The target is a cyanobacterial anti-sigma factor antagonist, from a family that helps regulate bacterial transcription; the sequence may cover just one domain. The binder is a nanobody, and its site is mostly helical, with a few loop residues.

Target sequence: MNPEVRVMQPSGRLDVTNVNQFRREVADIAAFSPKFLLIDLKDITFMDSSGLGALVAALKTVRSSGGDLALCSPTDQVQMLFDLTSMGTIFKVYANVKEFTARTGVNVKI

Starting nanobody: QVQLQESGGGLVQAGGSLRLSCAASGSSGSIIWSGWYRQAPGKQREFVAISSDGRSLFAGSVKGRFTISRDNAKNTVYLQMNSLEPEDTAVYYCNVLIREDQYWGQGTQVTVSA

Predicted structure:
């Protein structure tokens, strides 16, 4: 199987109203056993603890398929939530896709 | 096995106060963050508050009226609700992250009468 990175770019809100759709999309991607799932958060304008829980579940799903999860480009609101909840101890968070590729050496197809 | 027990709901008149409790049992892990949500009849569950390590963020509709606190000895999180309005009527749910697992309570009813 191709060990490439797969990218999700959710938009709008990641909250209690839509986390199930997000989880399903993660599961579909994890079926390809990617080396990384990169979730690009640049278009997420609001996140709550349901959204954080969905990210934790996504981490578990990707790891169970043999890969790892990375996040990038958190907006100010999302970054504040990450800082509040110490999510940097759980997730690898990068400033943007370029930082991710530089730090991991993994190709990203946009 | 972690279990969450919510309590403190009930009937209160507008302008009154209630304190909700969410007690976590069955785990030696620390609560990393805790949150509160509510669901009014016929509406979707909505965010109320999140807290971690003494810092908090609230939904705009409750900011200034609600506060969060924690009793670490009892592994319990509290939501203090002041200046309640009929629009605050809902089932309130607590949500916590312990280690890498998220848990939800079963909910407690809050009813605010005019």
């Amino acid at each position: 199987m191709n060990p490439e990175v797969r990218v999700m770019q959710p938009s709008g809100r990641l909250d209690v109203t839509n986390v199930n759709q997000f989880r399903r999309e993660v599961a579909d991607i994890a079926a390809f056993s990617p080396k990384f799932l990169l979730i690009d958060l640049k278009d997420i304008t609001f996140m709550d603890s349901s959204g954080l829980g969905a990210l934790v579940a996504a981490l578990k799903t990707v790891r169970s398929s043999g890969g790892d999860l990375a996040l990038c480009s958190p907006t100010d609101q999302v970054q504040m939530l990450f800082d509040l909840t110490s999510m940097g101890t759980i997730f690898k968070v990068y400033a943007n896709v370029k930082e991710f590729t530089a730090r991991t050496g993994v190709n990203v197809k946009i | 096995q972690v279990q969450l027990q919510e309590s403190g709901g009930g009937l209160v008149q507008a302008g009154g106060s209630l304190r909700l409790s969410c007690a976590a049992s069955g785990s030696s892990g620390s609560i990393i963050w805790s949150g509160w949500y509510r669901q009014a009849p016929g509406k979707q569950r909505e965010f109320v508050a999140i807290s971690s390590d003494g810092r908090s963020l609230f939904a705009g509709s409750v900011k200034g009226r609600f506060t969060i606190s924690r009793d670490n000895a009892k592994n319990t999180v509290y939501l203090q609700m002041n200046s309640l309005e009929p629009e605050d009527t809902a089932v309130y749910y607590c949500n916590v992250l312990i280690r890498e697992d998220q848990y939800w309570g079963q909910g407690t009813q809050v009813t605010v009468s005019a």

The site includes the target's helical stretches from Ser49 to Lys60 and from Met80 to Ile90, along with Arg23 and the loop residues Val16, Thr17 and Asp48. Numbering runs sequentially along each chain, with no antibody scheme. All structures and binding outcomes here are computational estimates, and none has been measured. Every mutation is in the nanobody, and each variant is compared with the working design, the best one so far.

## Variant 1: positions 32 and 97

What happens with tyrosine in place of Ile32 and arginine in place of Leu97?

Result: The pair is predicted to weaken binding. Ile32 in CDR1 only grazes target Thr85, while Leu97 in CDR3 rests against target Val56. The variant has no reliable pose. A charged arginine may suit that nonpolar valine poorly, but either mutation could be responsible.

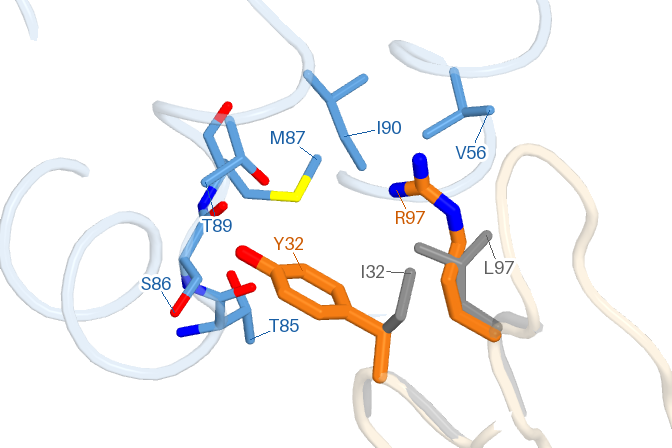
Tyrosine at 32 and arginine at 97 overlaid on the earlier pose near target Val56, Thr85 and Met87, with old side chains gray, new ones orange and target residues blue. In every panel, a dashed line is a polar contact in that particular model; the text follows the consensus of the predictions, so the two can differ.

## Variant 2: position 52

How does tryptophan fare in place of Ser52?

Result: Predicted binding weakens. This CDR2 serine hydrogen-bonds to the backbone of target Leu84 and sits against target Thr85. The variant's placement is uncertain, but tryptophan removes the hydroxyl and is probably too large for so close an approach.

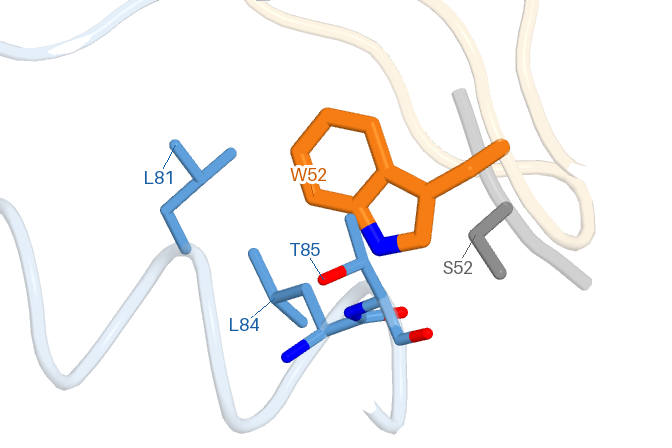
Tryptophan in place of Ser52, with target Leu81, Leu84 and Thr85.

## Variant 3: positions 55 and 56

What about tyrosine in place of Arg55 and aspartate in place of Ser56?

Result: Together they are expected to weaken binding. In CDR2, Arg55 lies against target Leu84, which Ser56 just brushes. No dependable pose emerges. Losing a positive charge and adding a negative one near target Asp83 could be unfavorable.

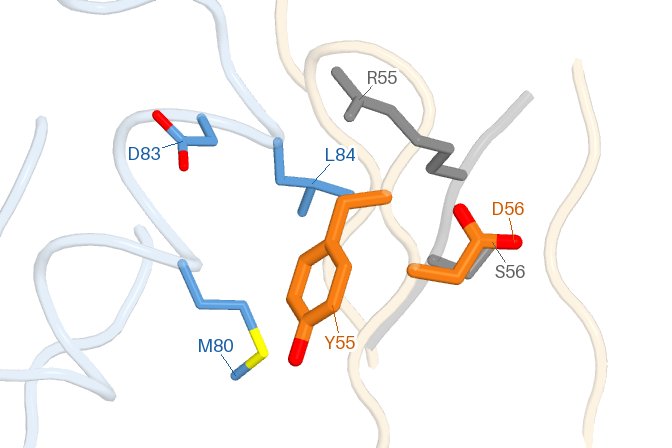
Tyrosine at 55 and aspartate at 56 overlaid on the earlier pose, with target Met80, Asp83 and Leu84.

## Variant 4: positions 50 and 97

What follows from histidine in place of Ile50 and phenylalanine in place of Leu97?

Result: Weaker binding is predicted. Ile50 in CDR2 contacts target Ser49 and Leu81, and Leu97 contacts target Val56. Both aliphatic side chains become flat rings that may fit less well, though the uncertain pose cannot show whether either does.

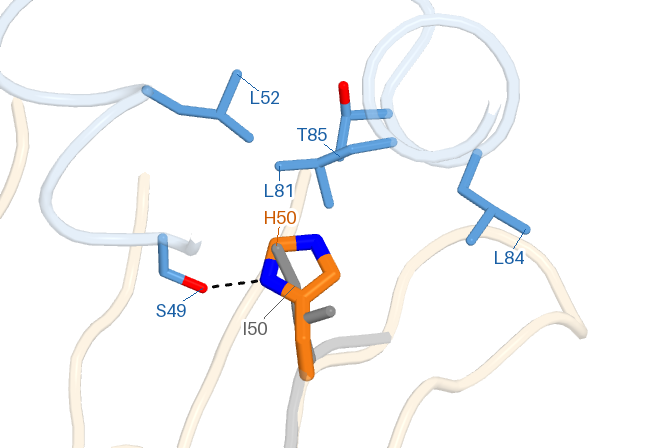
Histidine in place of Ile50, with target Ser49, Leu52 and Leu81.

## Variant 5: positions 32 and 56

What comes of asparagine in place of Ile32 and tryptophan in place of Ser56?

Result: Predicted binding is about the same. The original residues make only glancing contact, with target Thr85 and Leu84 respectively, so there may be little to lose. The new contacts cannot be modelled with confidence, and the working design stays.

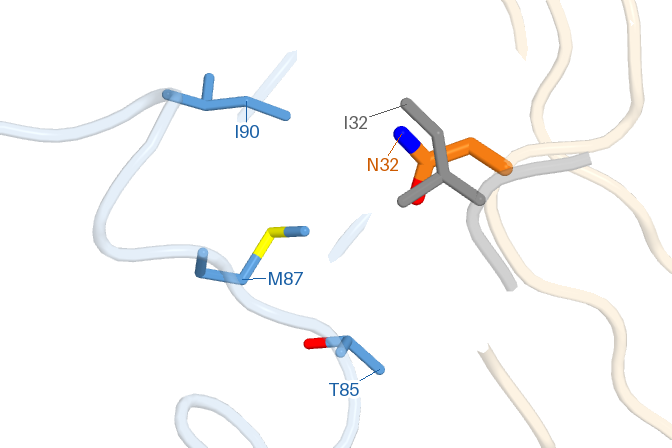
Asparagine in place of Ile32, with target Thr85, Met87 and Ile90.

## Variant 6: positions 55 and 57

How do lysine in place of Arg55 and threonine in place of Leu57 compare?

Result: Little change in binding is expected, and neither is kept. Arg55 meets target Leu84, and Leu57 in CDR2 meets target Met80. The variant's pose is doubtful, but lysine preserves a long, positively charged side chain, which may be why it is tolerated.

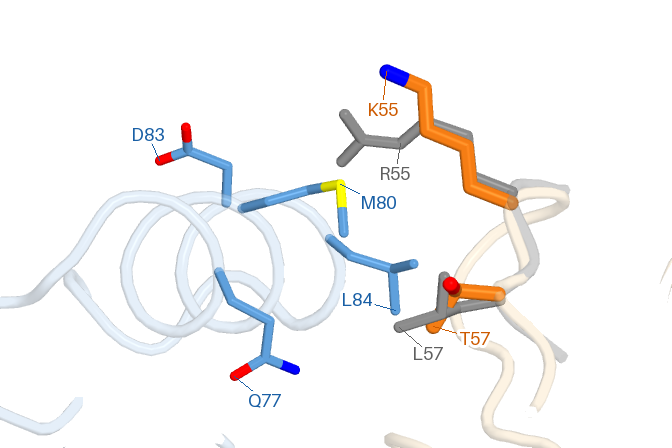
Lysine at 55 and threonine at 57, with target Met80, Asp83 and Leu84.

## Variant 7: position 102

What does glutamate do in place of Gln102?

Result: It is predicted to strengthen binding. The CDR3 glutamine only skims target Arg23, Ser49, Ser50 and Gly53. Glutamate has nearly the same shape but a negative charge, and it forms a salt bridge with target Arg23, the likely source of the gain. Glu102 joins the working design.

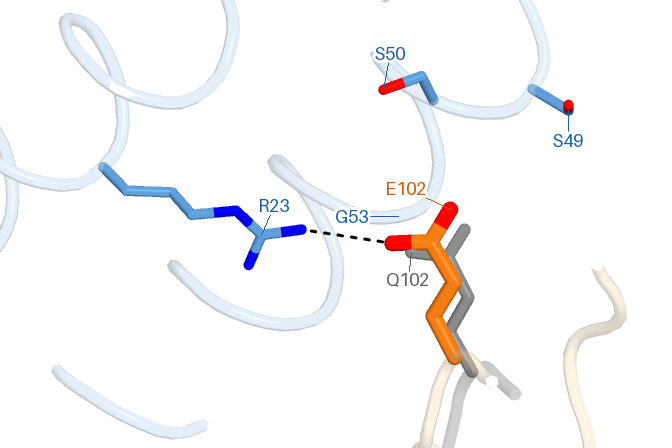
Glutamate in place of Gln102, with target Arg23, Ser49, Ser50 and Gly53.

## Variant 8: positions 52 and 55

What happens with tyrosine in place of Ser52 and isoleucine in place of Arg55?

Result: The combination is predicted to weaken binding sharply. Both original residues contact target Leu84, with Ser52 also bonding to its backbone and touching target Thr85. There is no trustworthy new pose. A ring at 52 may again cause crowding, and losing the charge at 55 may add to the cost.

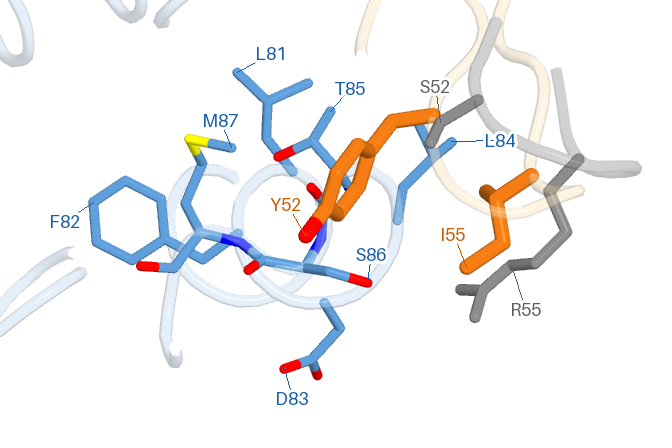
Tyrosine at 52 and isoleucine at 55 overlaid on the earlier pose, with target Asp83, Leu84 and Thr85.

## Variant 9: position 32

What about phenylalanine in place of Ile32?

Result: Binding is predicted to hold steady. Ile32 lightly touches target Thr85 and Met87, whereas phenylalanine settles against target Ile90. Meanwhile, nanobody Glu100 loses contact with target Lys60, so the gain and loss may cancel. Ile32 remains.

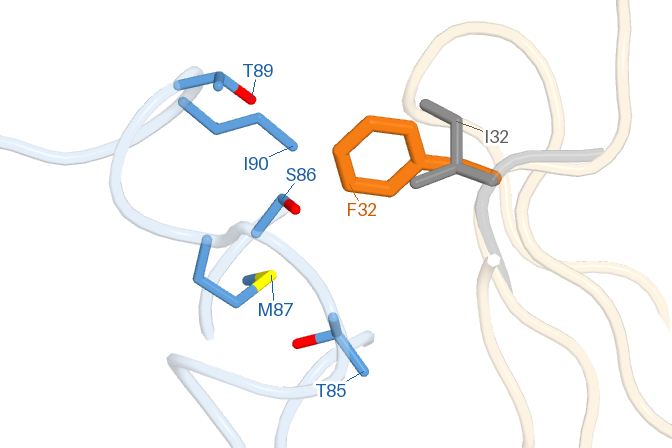
Phenylalanine in place of Ile32, with target Thr85, Met87 and Ile90.

## Variant 10: positions 57 and 100

How do isoleucine in place of Leu57 and leucine in place of Glu100 fare?

Result: Stronger binding is predicted, and both are carried forward. Position 57 contacts target Met80 and Leu84 with either side chain. In CDR3, Glu100 merely leans on target Lys60, while leucine also reaches target Val56 and Ile90 and hydrogen-bonds to that lysine through its own backbone. Covering this nonpolar patch plausibly helps, although neither mutation is tested alone.

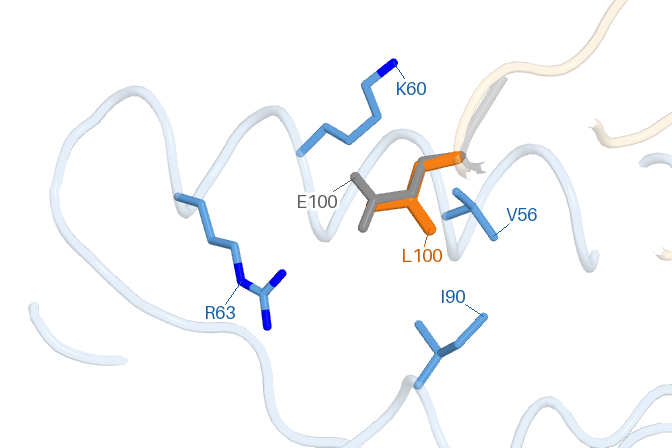
Leucine in place of Glu100, with target Val56, Lys60 and Ile90.

## Variant 11: position 33

What does tyrosine do in place of Trp33?

Result: No real change in binding is predicted. The CDR1 tryptophan nestles against target Ser49, Leu52, Gly53, Thr85 and Met87. Tyrosine retains most of that packing and hydrogen-bonds to the backbone of target Ser49 and Gly53, perhaps making up for its smaller ring. The working design is unchanged.

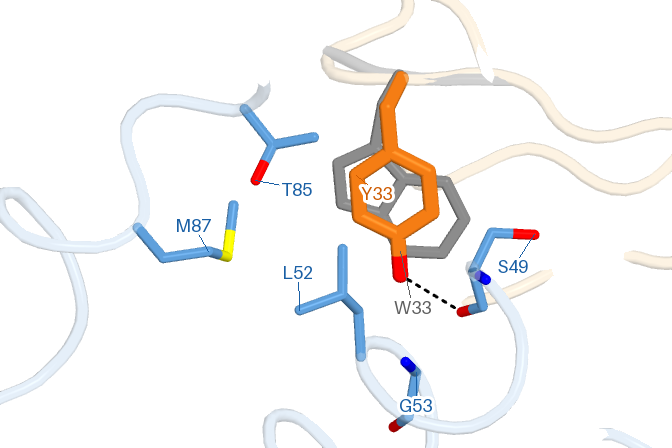
Tyrosine in place of Trp33, with target Ser49, Leu52, Gly53, Thr85 and Met87.

## Variant 12: positions 33 and 95

What if tyrosine in place of Trp33 comes with tyrosine in place of Asn95?

Result: This pair is predicted to strengthen binding, and both are kept. Tyr33 makes the same contacts as in the previous variant. In CDR3, Asn95 hydrogen-bonds to target Ser49, while tyrosine bonds to that serine's backbone and packs against it. Nanobody Glu102 gains contact with target Gly53, and nanobody Leu100 stops packing against target Lys60. Since Tyr33 alone is neutral, the gain seems to need Tyr95, possibly in cooperation with Tyr33.

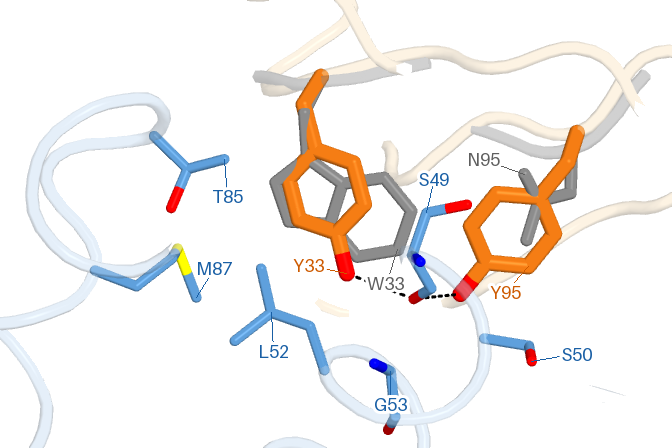
Tyrosines at 33 and 95, with target Ser49, Ser50, Leu52 and Gly53.

## Variant 13: positions 55 and 102

What follows from phenylalanine in place of Arg55 and aspartate in place of Glu102?

Result: Binding is expected to weaken greatly. Arg55 now hydrogen-bonds to the backbone of target Asp83 and Leu84, and Glu102 pairs with target Arg23. The variant cannot be placed reliably. Phenylalanine's side chain cannot donate those bonds, and the shorter aspartate may struggle to reach its partner, so either could contribute.

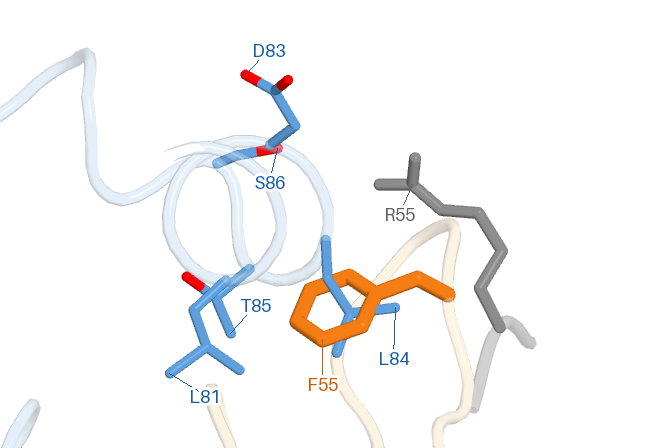
Phenylalanine in place of Arg55, overlaid on the earlier pose, with target Asp83, Leu84 and Thr85.

## Variant 14: positions 35 and 56

What comes of serine in place of Gly35 and alanine in place of Ser56?

Result: The two are predicted to strengthen binding substantially, and both enter the working design. Gly35 in CDR1 has no consistent target contact, but serine hydrogen-bonds to target Ser49, while nanobody Tyr95 loses its bond to that residue's backbone. Position 56 grazes target Leu84 before and after. The added hydroxyl is a plausible contributor, but these contacts do not fully explain so large a gain.

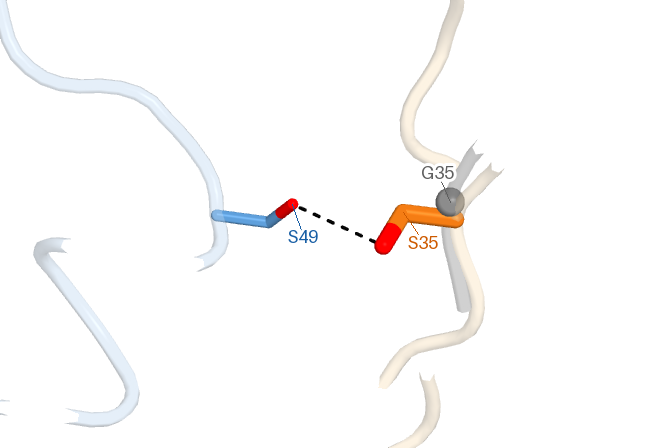
Serine in place of Gly35, with target Ser49.

## Variant 15: positions 53 and 95

How do glycine in place of Asp53 and asparagine in place of Tyr95 compare?

Result: They are predicted to weaken binding. Nanobody position 53, in CDR2, has no lasting target contact either way. Tyr95 lies against target Ser49 and Ser50, whereas asparagine hardly reaches the former, and nanobody Glu102 loses contact with target Gly53. This fits a role for the ring at 95, though glycine could also loosen CDR2.

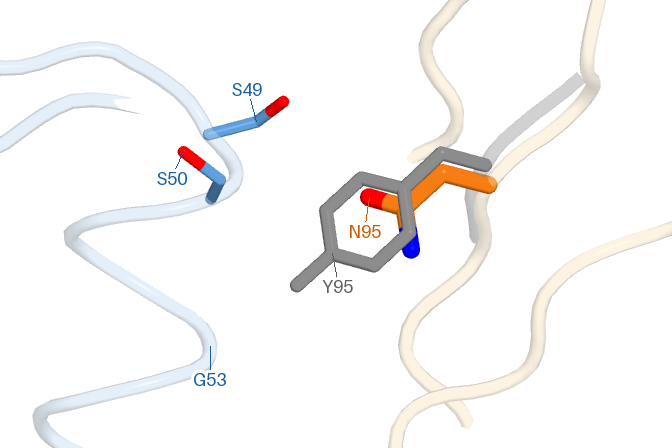
Asparagine in place of Tyr95, with target Ser49, Ser50 and Gly53.

## Variant 16: positions 50 and 101

What happens with histidine in place of Ile50 and tyrosine in place of Asp101?

Result: Predicted binding weakens markedly. Histidine hydrogen-bonds to target Ser49 but gives up isoleucine's packing on that residue and on target Leu81 and Leu84. In CDR3, the salt bridge from Asp101 to target Lys60 becomes a faint touch. Nanobody Tyr33 and Phe47 lose contact with target Met87 and Asp48 respectively, and nanobody Tyr37 loses a hydrogen bond to target Ser49. One new bond apparently cannot offset these losses.

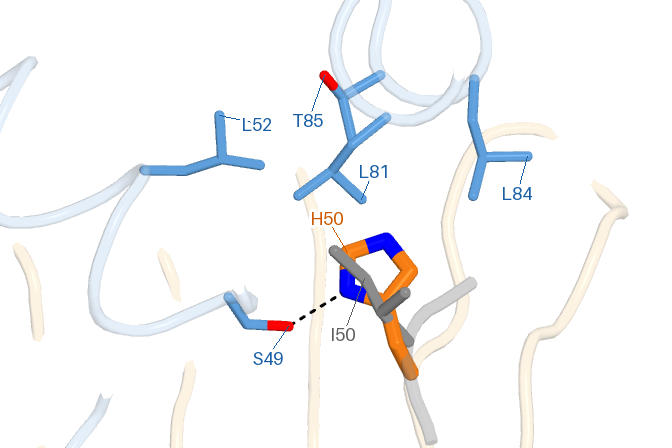
Histidine in place of Ile50, with target Ser49, Leu81 and Leu84.

## What the predictions favor

The best design overall is variant 14, which is predicted to bind much more strongly than the starting nanobody and has a confidently modelled interface. It carries Tyr33, Ser35, Ala56, Ile57, Tyr95, Leu100 and Glu102.

Final nanobody: QVQLQESGGGLVQAGGSLRLSCAASGSSGSIIYSSWYRQAPGKQREFVAISSDGRAIFAGSVKGRFTISRDNAKNTVYLQMNSLEPEDTAVYYCYVLIRLDEYWGQGTQVTVSA

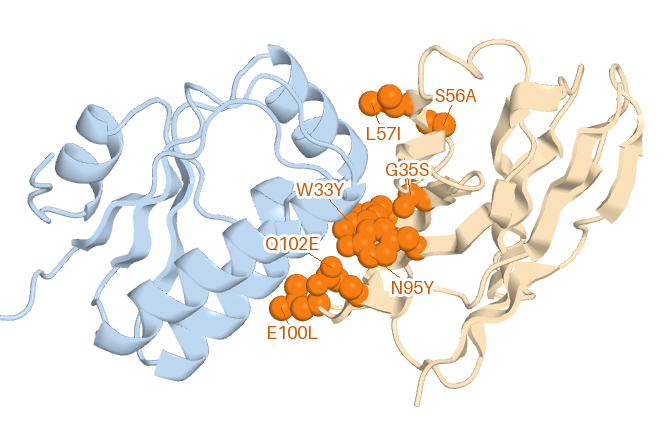
The whole final complex, with the target pale blue, the nanobody pale orange and side chains that differ from the start as orange spheres.

Around target Ser49, the predictions favor hydroxyl groups and aromatic packing, supplied by nanobody Tyr33, Ser35, Tyr37 and Tyr95. Framework residues Tyr37, Gln44, Arg45 and Phe47 cover the nearby target loop residues, although no variant tests them.

The target's nonpolar patches appear to suit aliphatic side chains: nanobody Ile50 and Ile57 against target Met80, Leu81 and Leu84, and nanobody Leu97 and Leu100 around target Val56 and Ile90. Its positive charges pair with acidic residues, target Arg23 with nanobody Glu102 and target Lys60 with nanobody Asp101. Beside target Asp83 and Leu84, the predictions favor a small serine at nanobody position 52 and a long, basic residue at 55. Positions 32 and 56 look more tolerant.

The clearest thing to avoid is a bulky ring at 52. Histidine at 50, an uncharged residue at 55, arginine or phenylalanine at 97, tyrosine at 101 and aspartate at 102 also accompany weaker predicted binding, though always alongside a second mutation.